# Redesigning an antibody Fv against acyl carrier protein

The target is acyl carrier protein: MDNVADRVKKVVVEQLGVNEDEVTNEASFVDDLGADSLDTVELVMALEEEFDCEIPDEEAEKIATVQQAIDYVSAHIPAKDA

The starting Fv, numbered sequentially along each chain: VH: QVQLQETGGGLVQPGASMKLSCKASGFDFSLYAMYWVRQRPGQGLEWVAWINLSGGGTDYNDKVKGRATITRDTSSNTAYLQMSSLTSEDTAVYYCARGNEALDYWGQGTTVTVSS VL: DIVLTQTPLTLPVSPGQRATISCRASQSLSRLGINFLQWYQQKPGQPPKLLVYWASRLESGVPARFSGSGSGTDFTLTIHPVEPEDFATYFCQQRVTKRRTFGGGTKLEIK

A model of the two together, with the target as the first chain:
């Protein structure tokens, strides 16, 4: 049972090196999970790879929380993978 | 301690199929994309296949597309590579590797020799 | 696919000297200020070992005599001083696209 939210959270855990318990939907990558600009760029790249989607740089800069990542990916999953 | 162990290599006839296994231990297998990378004798590294965390997304080098299948089984912590229609150009050491950010751990490799 | 061209193909050096290996990409490996270029070391009969990621960050356990630099399309791996255990083949690899590609390798040989 790997819904989009669970998959996003797994990517976040691996990329940021945080505990699963810290990765709440409301968590801010920078403020709550300790990410810096390098971490957030790699996180975006990892999400694109996991979900086979493209996240334009301007949209990537708007993704600051776990829920925002979930929302973006959910809205942009390729139809062939849905 | 992180470990990746490839098995399934050996001598095969041209036109045959093979199935390679990559058993993982010492880390949470579900958090890593998995790769197969091969190295022909005396040659450099060539990626072969990739599979995402969930197993629903795959991609292949053009040289093997259509005759290769990468899969993963999280319950056994094992990734697989199956290839058909083997030719002498497929003779190589086949490595599995995990790779989200970079390919930070590689197995020891398993050798496939396709006799001419 | 992104083509990575390494120079030289073979680099003879003596222990104690500086070795400099170049990797040039067919297109930029930079995204939002990060260069997605890795370096690997491979000794005969062994799998590759990650040395450097994001062009300049050393993987844990890698000696400080290794350093990576560069940006965009031009990257360098430097070893100073070269130690006897450093004679090996070195590969660059890009991750800016999901279809990761490797350079052709540079063999560091004893002079």
């Amino acid at each position: 049972m790997d819904n989009v939210a669970d998959r996003v959270k797994k990517v976040v855990v691996e990329q940021l090196g945080v505990n699963e318990d810290e990765v709440t939907n409301e968590a801010s990558f920078v403020d709550d999970l300790g990410a810096d600009s390098l971490d957030t760029v790699e996180l975006v790249m990892a999400l694109e790879e996991e979900f086979d989607c493209e996240i334009p740089d301007e949209e990537a800069e708007k993704i600051a929380t776990v829920q925002q990542a979930i929302d973006y990916v959910s809205a942009h999953i390729p139809a062939k993978d849905a | 301690q992180v470990q990746l162990q490839e098995t399934g290599g050996g001598l095969v006839q041209p036109g045959a199929s093979m199935k390679l296994s990559c058993k993982a231990s010492g880390f949470d297998f579900s958090l890593y994309a998995m790769y197969w990378v091969r190295q022909r004798p005396g040659q450099g590294l060539e990626w072969v296949a990739w599979i995402n965390l969930s197993g629903g997304g795959t991609d292949y080098n053009d040289k093997v597309k259509g005759r290769a299948t990468i899969t993963r089984d999280t319950s056994s912590n094992t990734a697989y590579l199956q290839m058909s229609s083997l030719t002498s150009e497929d003779t190589a050491v086949y490595y599995c590797a995990r790779g989200n950010e970079a390919l930070d751990y590689w197995g020891q490799g398993t050798t496939v020799t396709v006799s001419s | 696919d992104i083509v990575l061209t390494q120079t030289p193909l073979t680099l003879p050096v003596s222990p104690g000297q500086r070795a400099t290996i170049s990797c040039r990409a067919s297109q930029s490996l930079s995204r939002l200020g990060i260069n997605f270029l890795q370096w690997y070391q491979q000794k005969p009969g062994q799998p590759p070992k990650l040395l450097v990621y994001w062009a300049s960050r050393l993987e844990s356990g890698v000696p400080a005599r290794f350093s990576g630099s560069g940006s965009g399309t031009d990257f360098t791996l430097t070893i100073h001083p070269v130690e006897p255990e450093d004679f090996a083949t070195y590969f660059c690899q890009q991750r800016v696209t999901k279809r990761r590609t490797f350079g052709g390798g540079t063999k560091l040989e004893i002079k």

All structures and outcomes here were computed, with each change judged from a predicted complex rather than a measurement.

## 1. VH Ser54 to Tyr, VL Arg31 to Glu and VL Arg100 to Asn

VH Ser54 hydrogen-bonded through its backbone to target Glu50. VL Arg31 formed salt bridges with target Glu48 and Asp57, and VL Arg100 with Glu49. With these changes, the predicted hold on the target loosened sharply.

No reliable pose emerged. Removing positive charge and adding a carboxylate opposite an acidic surface probably hurt, though the changes could not be separated. The starting Fv remained the template.

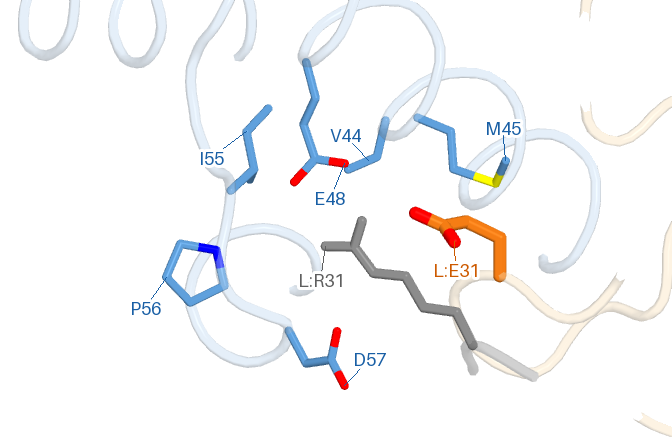
VL Arg31 to Glu near target Glu48 and Asp57, with the old side chain gray, the new one orange and target residues blue. Here and below, any dashes link polar atoms that lie close in one sampled model; the text counts only contacts that most of the models share.

## 2. VL Val96 to Leu

Val96, in CDR-L3, only grazed target Met45. Relative to the template, predicted binding improved.

Leucine also just brushed Met45, so local contacts did not explain the gain. Farther away, VH Ser54 gained a hydrogen bond to target Glu50, and VH Leu53 shifted its packing from Glu50 to Val11. This design became the template.

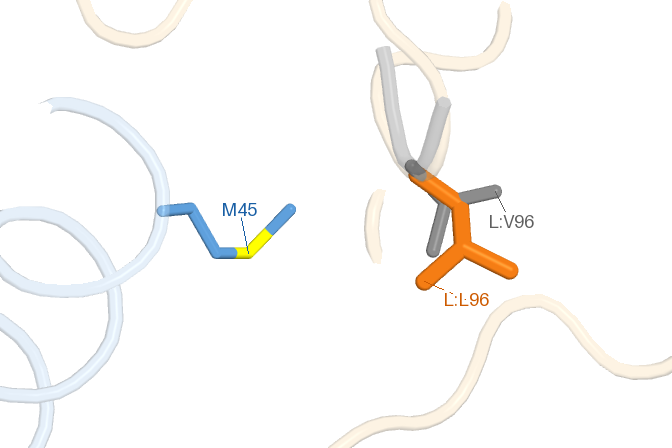
VL Val96 to Leu beside target Met45.

## 3. VH Leu31 to Asn

Leu31, in CDR-H1, lay against Lys10, Val13 and Glu14 on a target helix. With asparagine there, predicted affinity fell.

Only the Glu14 contact survived. A polar amide probably covered the valine and the aliphatic stem of the lysine less well. Leucine stayed.

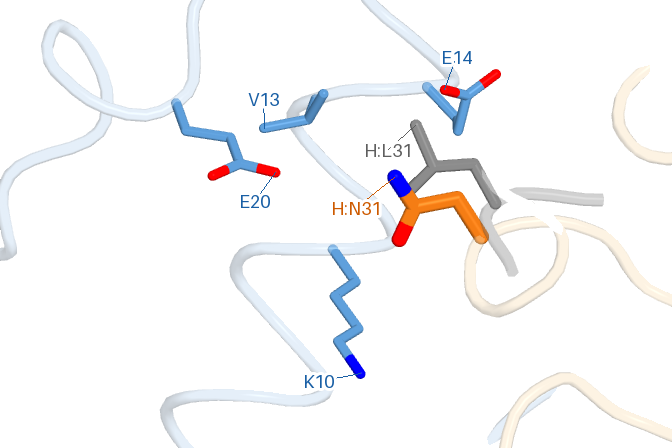
VH Leu31 to Asn near target Lys10, Val13 and Glu14.

## 4. VH Leu31 to Asn and VH Asn100 to His

The same Leu31 change was paired with one in CDR-H3, where Asn100 touched and hydrogen-bonded to target Glu14. The modelled grip weakened.

The pose was too uncertain to interpret. Losing the leucine had already been costly alone, so little could be concluded about histidine. Neither change was kept.

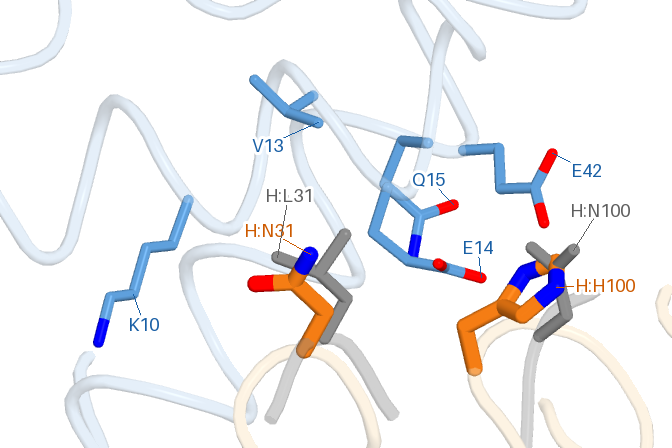
VH Leu31 to Asn and VH Asn100 to His around target Lys10, Glu14 and Gln15.

## 5. VH Glu101 to Arg

Glu101, in CDR-H3, rested against target Glu42, acid beside acid. Compared with the template, computed binding improved greatly.

Arginine kept that contact and hydrogen-bonded to the backbone of target Gln15, while VL Trp54 gained a hydrogen bond to Glu42. Reversing the charge probably turned repulsion into attraction. Arg101 was carried forward.

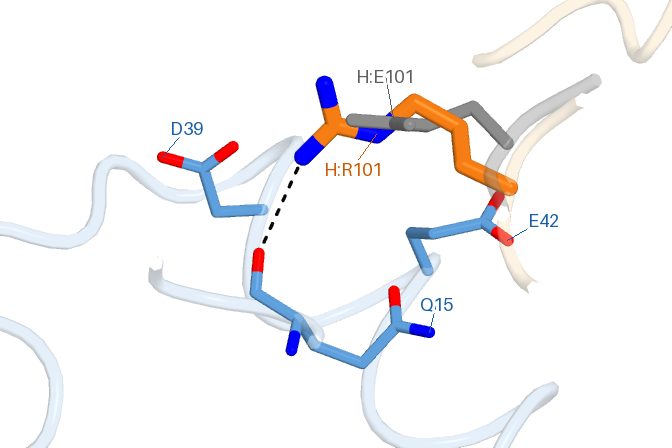
VH Glu101 to Arg among target Gln15, Asp39 and Glu42.

## 6. VH Ser30 to Thr, VL Ile34 to Tyr and VL Trp54 to Asn

VH Ser30 skimmed target Lys10. VL Ile34 contacted target Leu38 and Val41, while VL Trp54 covered Leu38 and hydrogen-bonded to Glu42. Through these changes, expected affinity rose.

Thr30 remained peripheral. Tyr34 kept the hydrophobic contacts and added hydrogen bonds to target Ser37 and the Leu38 backbone. Asn54 retained the Glu42 bond but left Leu38, which VL Arg57 now touched. Tyrosine plausibly suited this partly polar patch, but no single change could be credited. All three entered the template.

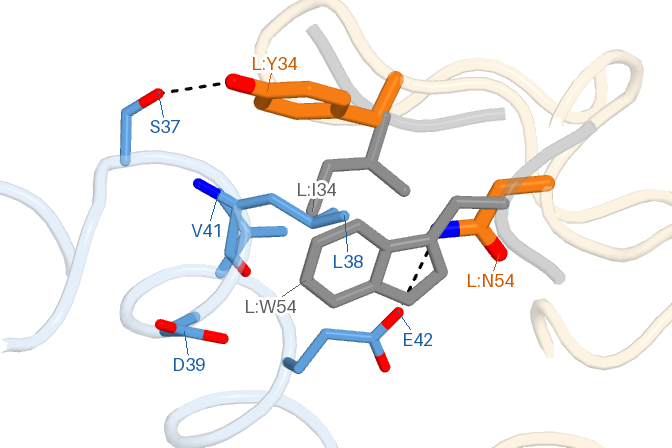
VL Ile34 to Tyr and VL Trp54 to Asn near target Ser37, Leu38, Val41 and Glu42.

## 7. VH Arg101 to Lys

Arg101 now hydrogen-bonded to target Gln15, formed a salt bridge with Asp39 and touched Glu42. With lysine, the predicted hold was essentially unchanged.

Lysine kept the Gln15 backbone bond and paired with Glu42 instead of Asp39, suggesting that positive charge mattered more than the particular partner. The template kept arginine.

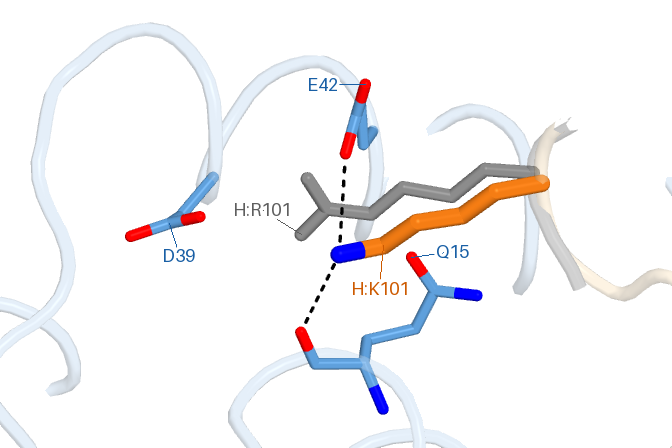
VH Arg101 to Lys among target Gln15, Asp39 and Glu42.

## 8. VH Thr30 to Ser and VL Asn54 to Trp

These changes restored starting residues where Thr30 grazed target Lys10 and Asn54 bonded to Glu42. Against the template, modelled binding deteriorated.

Ser30 stayed marginal. Trp54 kept the Glu42 bond and returned to target Leu38, while VL Tyr34 lost its bond to that residue's backbone. The indole may have crowded the tyrosine, although it was not tested alone. Both reversions were dropped.

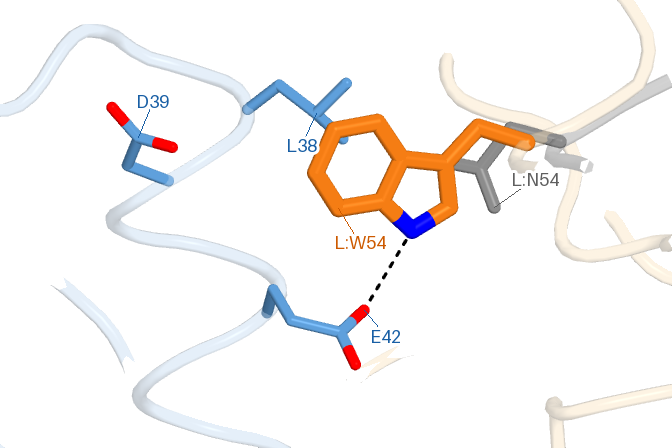
VL Asn54 to Trp beside target Leu38 and Glu42.

## 9. VH Thr30 to Ser and VH Asn100 to His

Thr30 lay at the fringe of target Lys10. Asn100 bonded to target Glu14 and, through its backbone, to Gln15. Predicted affinity held roughly steady.

Ser30 gained a hydrogen bond to Lys10, while His100 kept Glu14 but lost the Gln15 bond. The effects were either small or offsetting, and the template stood.

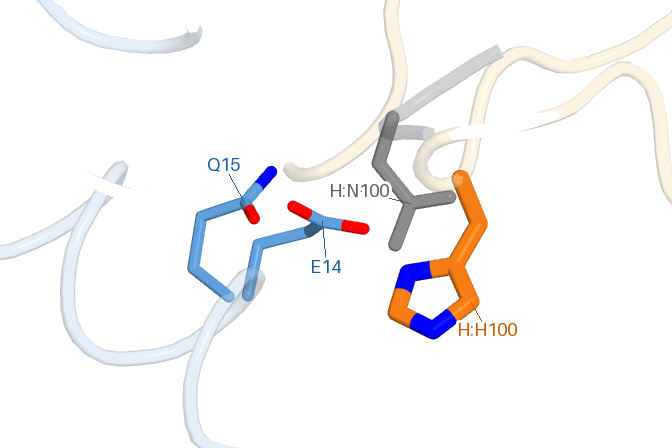
VH Asn100 to His beside target Glu14 and Gln15.

## 10. VH Leu31 to Asn, VH Asn100 to His and VL Asn54 to Trp

Leu31 contacted target Lys10 and Glu14, Asn100 bonded to Glu14 and Gln15, and Asn54 to Glu42. With all three replaced, the computed hold loosened markedly.

Asn31 hydrogen-bonded to Lys10, His100 kept Glu14, and Trp54 again covered target Leu38. However, VH Arg101 lost its links to Gln15 and Asp39. The penalties suspected for Asn31 and Trp54 may have compounded. Nothing was kept.

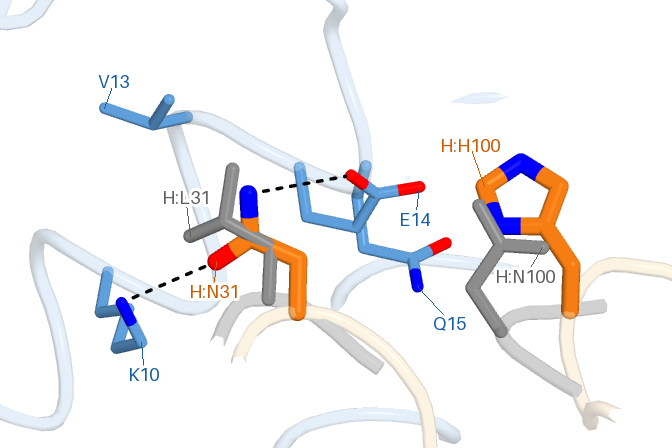
VH Leu31 to Asn and VH Asn100 to His along target Lys10, Val13, Glu14 and Gln15.

## 11. VH Tyr35 to Phe and VH Ser54 to Arg

Tyr35 lightly touched target Glu49. Ser54, in CDR-H2, contacted target Arg7 and hydrogen-bonded to Glu50. Relative to the template, predicted binding deteriorated severely.

Phe35 made no consistent contact. Arg54 paired with target Asp2 but sat near the like charge of Lys10, and VH Leu53 lost its backbone bond to Glu50. A long cation probably fitted this locally basic patch poorly, though losing the tyrosine hydroxyl may also have contributed. Both changes were discarded.

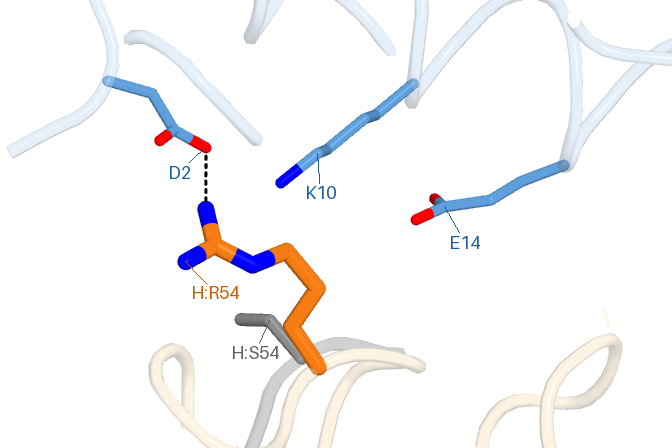
VH Ser54 to Arg near target Asp2, Lys10 and Glu14, with the old binder laid onto the new pose.

## 12. VL Lys98 to Arg

Lys98, in CDR-L3, touched target Glu49 and formed a salt bridge with Asp52 in a target loop. Expected affinity stayed about level.

Arginine reproduced both contacts, so either cation seemed adequate. The template retained lysine.

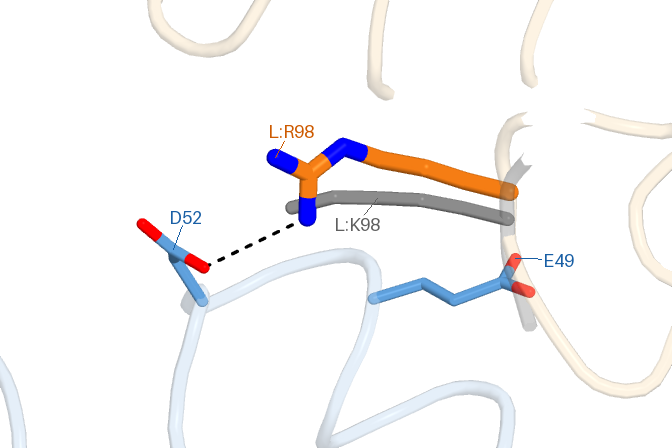
VL Lys98 to Arg beside target Glu49 and Asp52.

## 13. VL Asn54 to Lys

Asn54, in CDR-L2, hydrogen-bonded to target Glu42. With lysine, the modelled grip slackened.

This was despite a new salt bridge to Glu42 and contact with target Leu38, so the contacts offered no direct explanation. Since designs restoring tryptophan had also fared worse, this position may have preferred a compact side chain. Asparagine stayed.

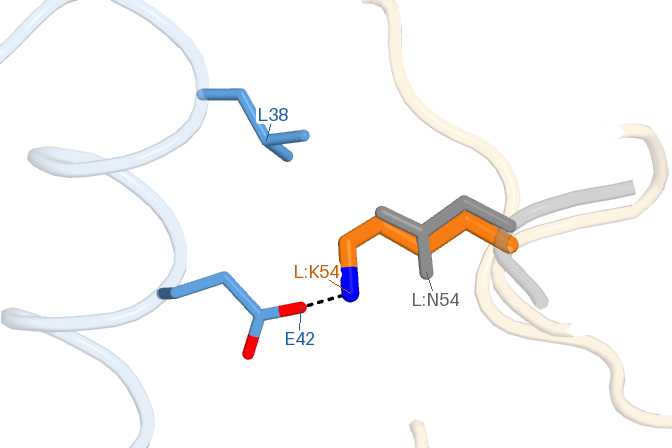
VL Asn54 to Lys beside target Leu38 and Glu42.

## 14. VL Leu32 to Phe

Leu32, in CDR-L1, rested against target Val41, Asp57 and Glu61. Predicted binding persisted much as before.

The ring reached target Val44 and Ala60 but left Glu61, and VL Arg31 lost contact with Met45. These gains and losses may have cancelled. Leucine was retained.

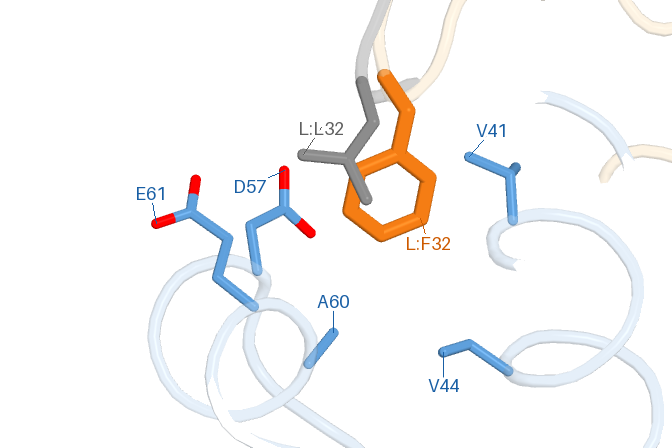
VL Leu32 to Phe among target Val41, Val44, Asp57, Ala60 and Glu61.

## 15. VH Asn100 to His and VL Lys98 to Arg

Asn100 bonded to target Glu14 and Gln15, while Lys98 engaged Glu49 and Asp52. Through this pairing, computed affinity rose.

His100 kept the Glu14 bond and Arg98 the Asp52 salt bridge, but neither added a contact, leaving the gain unexplained. Arg98 alone had been neutral, as had His100 with VH Ser30, so the credit belonged to the combination. It became the template.

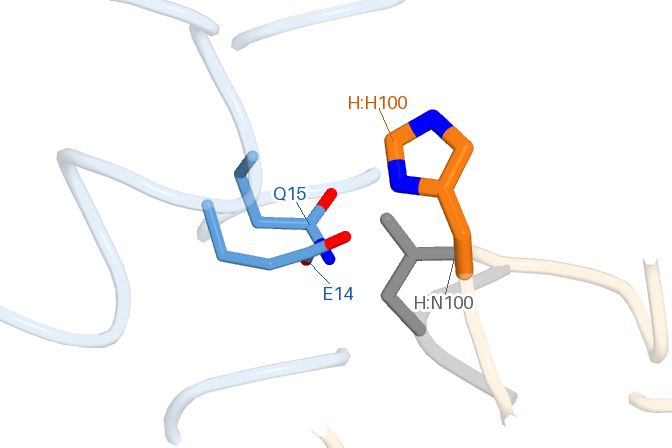
VH Asn100 to His beside target Glu14 and Gln15.

## 16. VH Leu31 to Pro

Leu31 lay across target Lys10, Val13 and Glu14. With proline, the predicted hold loosened drastically.

Only the Glu14 contact remained, and VH Arg101 lost its hydrogen bonds to target Gln15. Proline lacked leucine's reach and may also have distorted the loop. The change was rejected.

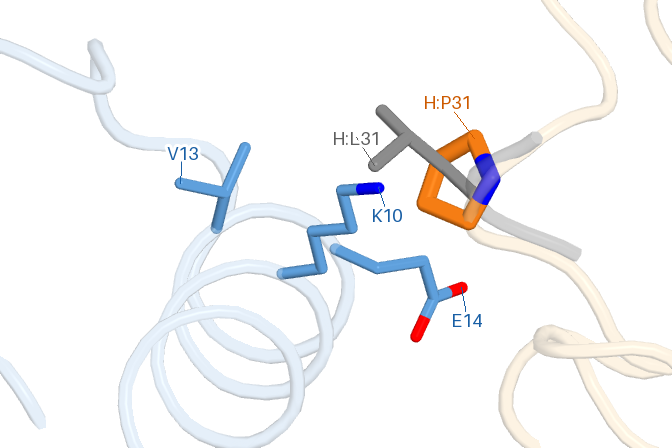
VH Leu31 to Pro near target Lys10, Val13 and Glu14.

## What this target wants from a binder

Design 15 was the best overall, with a confidently modelled interface and predicted binding far better than at the start. It carried Thr30, His100 and Arg101 in VH, and Tyr34, Asn54, Leu96 and Arg98 in VL.

Its sequence was: VH: QVQLQETGGGLVQPGASMKLSCKASGFDFTLYAMYWVRQRPGQGLEWVAWINLSGGGTDYNDKVKGRATITRDTSSNTAYLQMSSLTSEDTAVYYCARGHRALDYWGQGTTVTVSS VL: DIVLTQTPLTLPVSPGQRATISCRASQSLSRLGYNFLQWYQQKPGQPPKLLVYNASRLESGVPARFSGSGSGTDFTLTIHPVEPEDFATYFCQQRLTRRRTFGGGTKLEIK

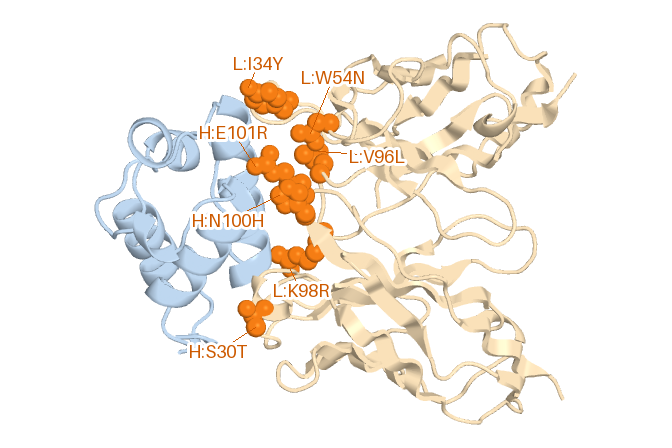
The final complex, with the target pale blue, the binder pale orange and side chains that differ from the start as orange spheres.

The predictions favored positive charge opposite the target's acidic surface, most clearly arginine or lysine at VH position 101, near Asp39 and Glu42. In VL, Arg31 paired with target Glu48 and Asp57, Arg95 with Glu42, Arg98 with Asp52, and Arg100 with Glu49.

They also favored hydrophobic cover: VH Leu31 over target Lys10 and Val13, leucine or phenylalanine at VL position 32 by Val41, and VL Phe36 against Val41 and Met45. VL Leu96 helped for reasons that remained unclear. Hydrogen bonds completed the preferred interface, from VL Tyr34 to target Ser37 and Leu38, a compact VL Asn54 to Glu42, VH His100 to Glu14, and VH Asn52, Leu53 and Ser54 to Glu50.

The predictions argued against an acid at VH position 101, asparagine or proline at VH position 31, and lysine or probably tryptophan at VL position 54. Less certainly, since these changes came in groups, they disfavored a bulky residue at VH position 54 and the loss of VL Arg31 and Arg100. Even on this acidic target, added positive charge was favored only where it fitted.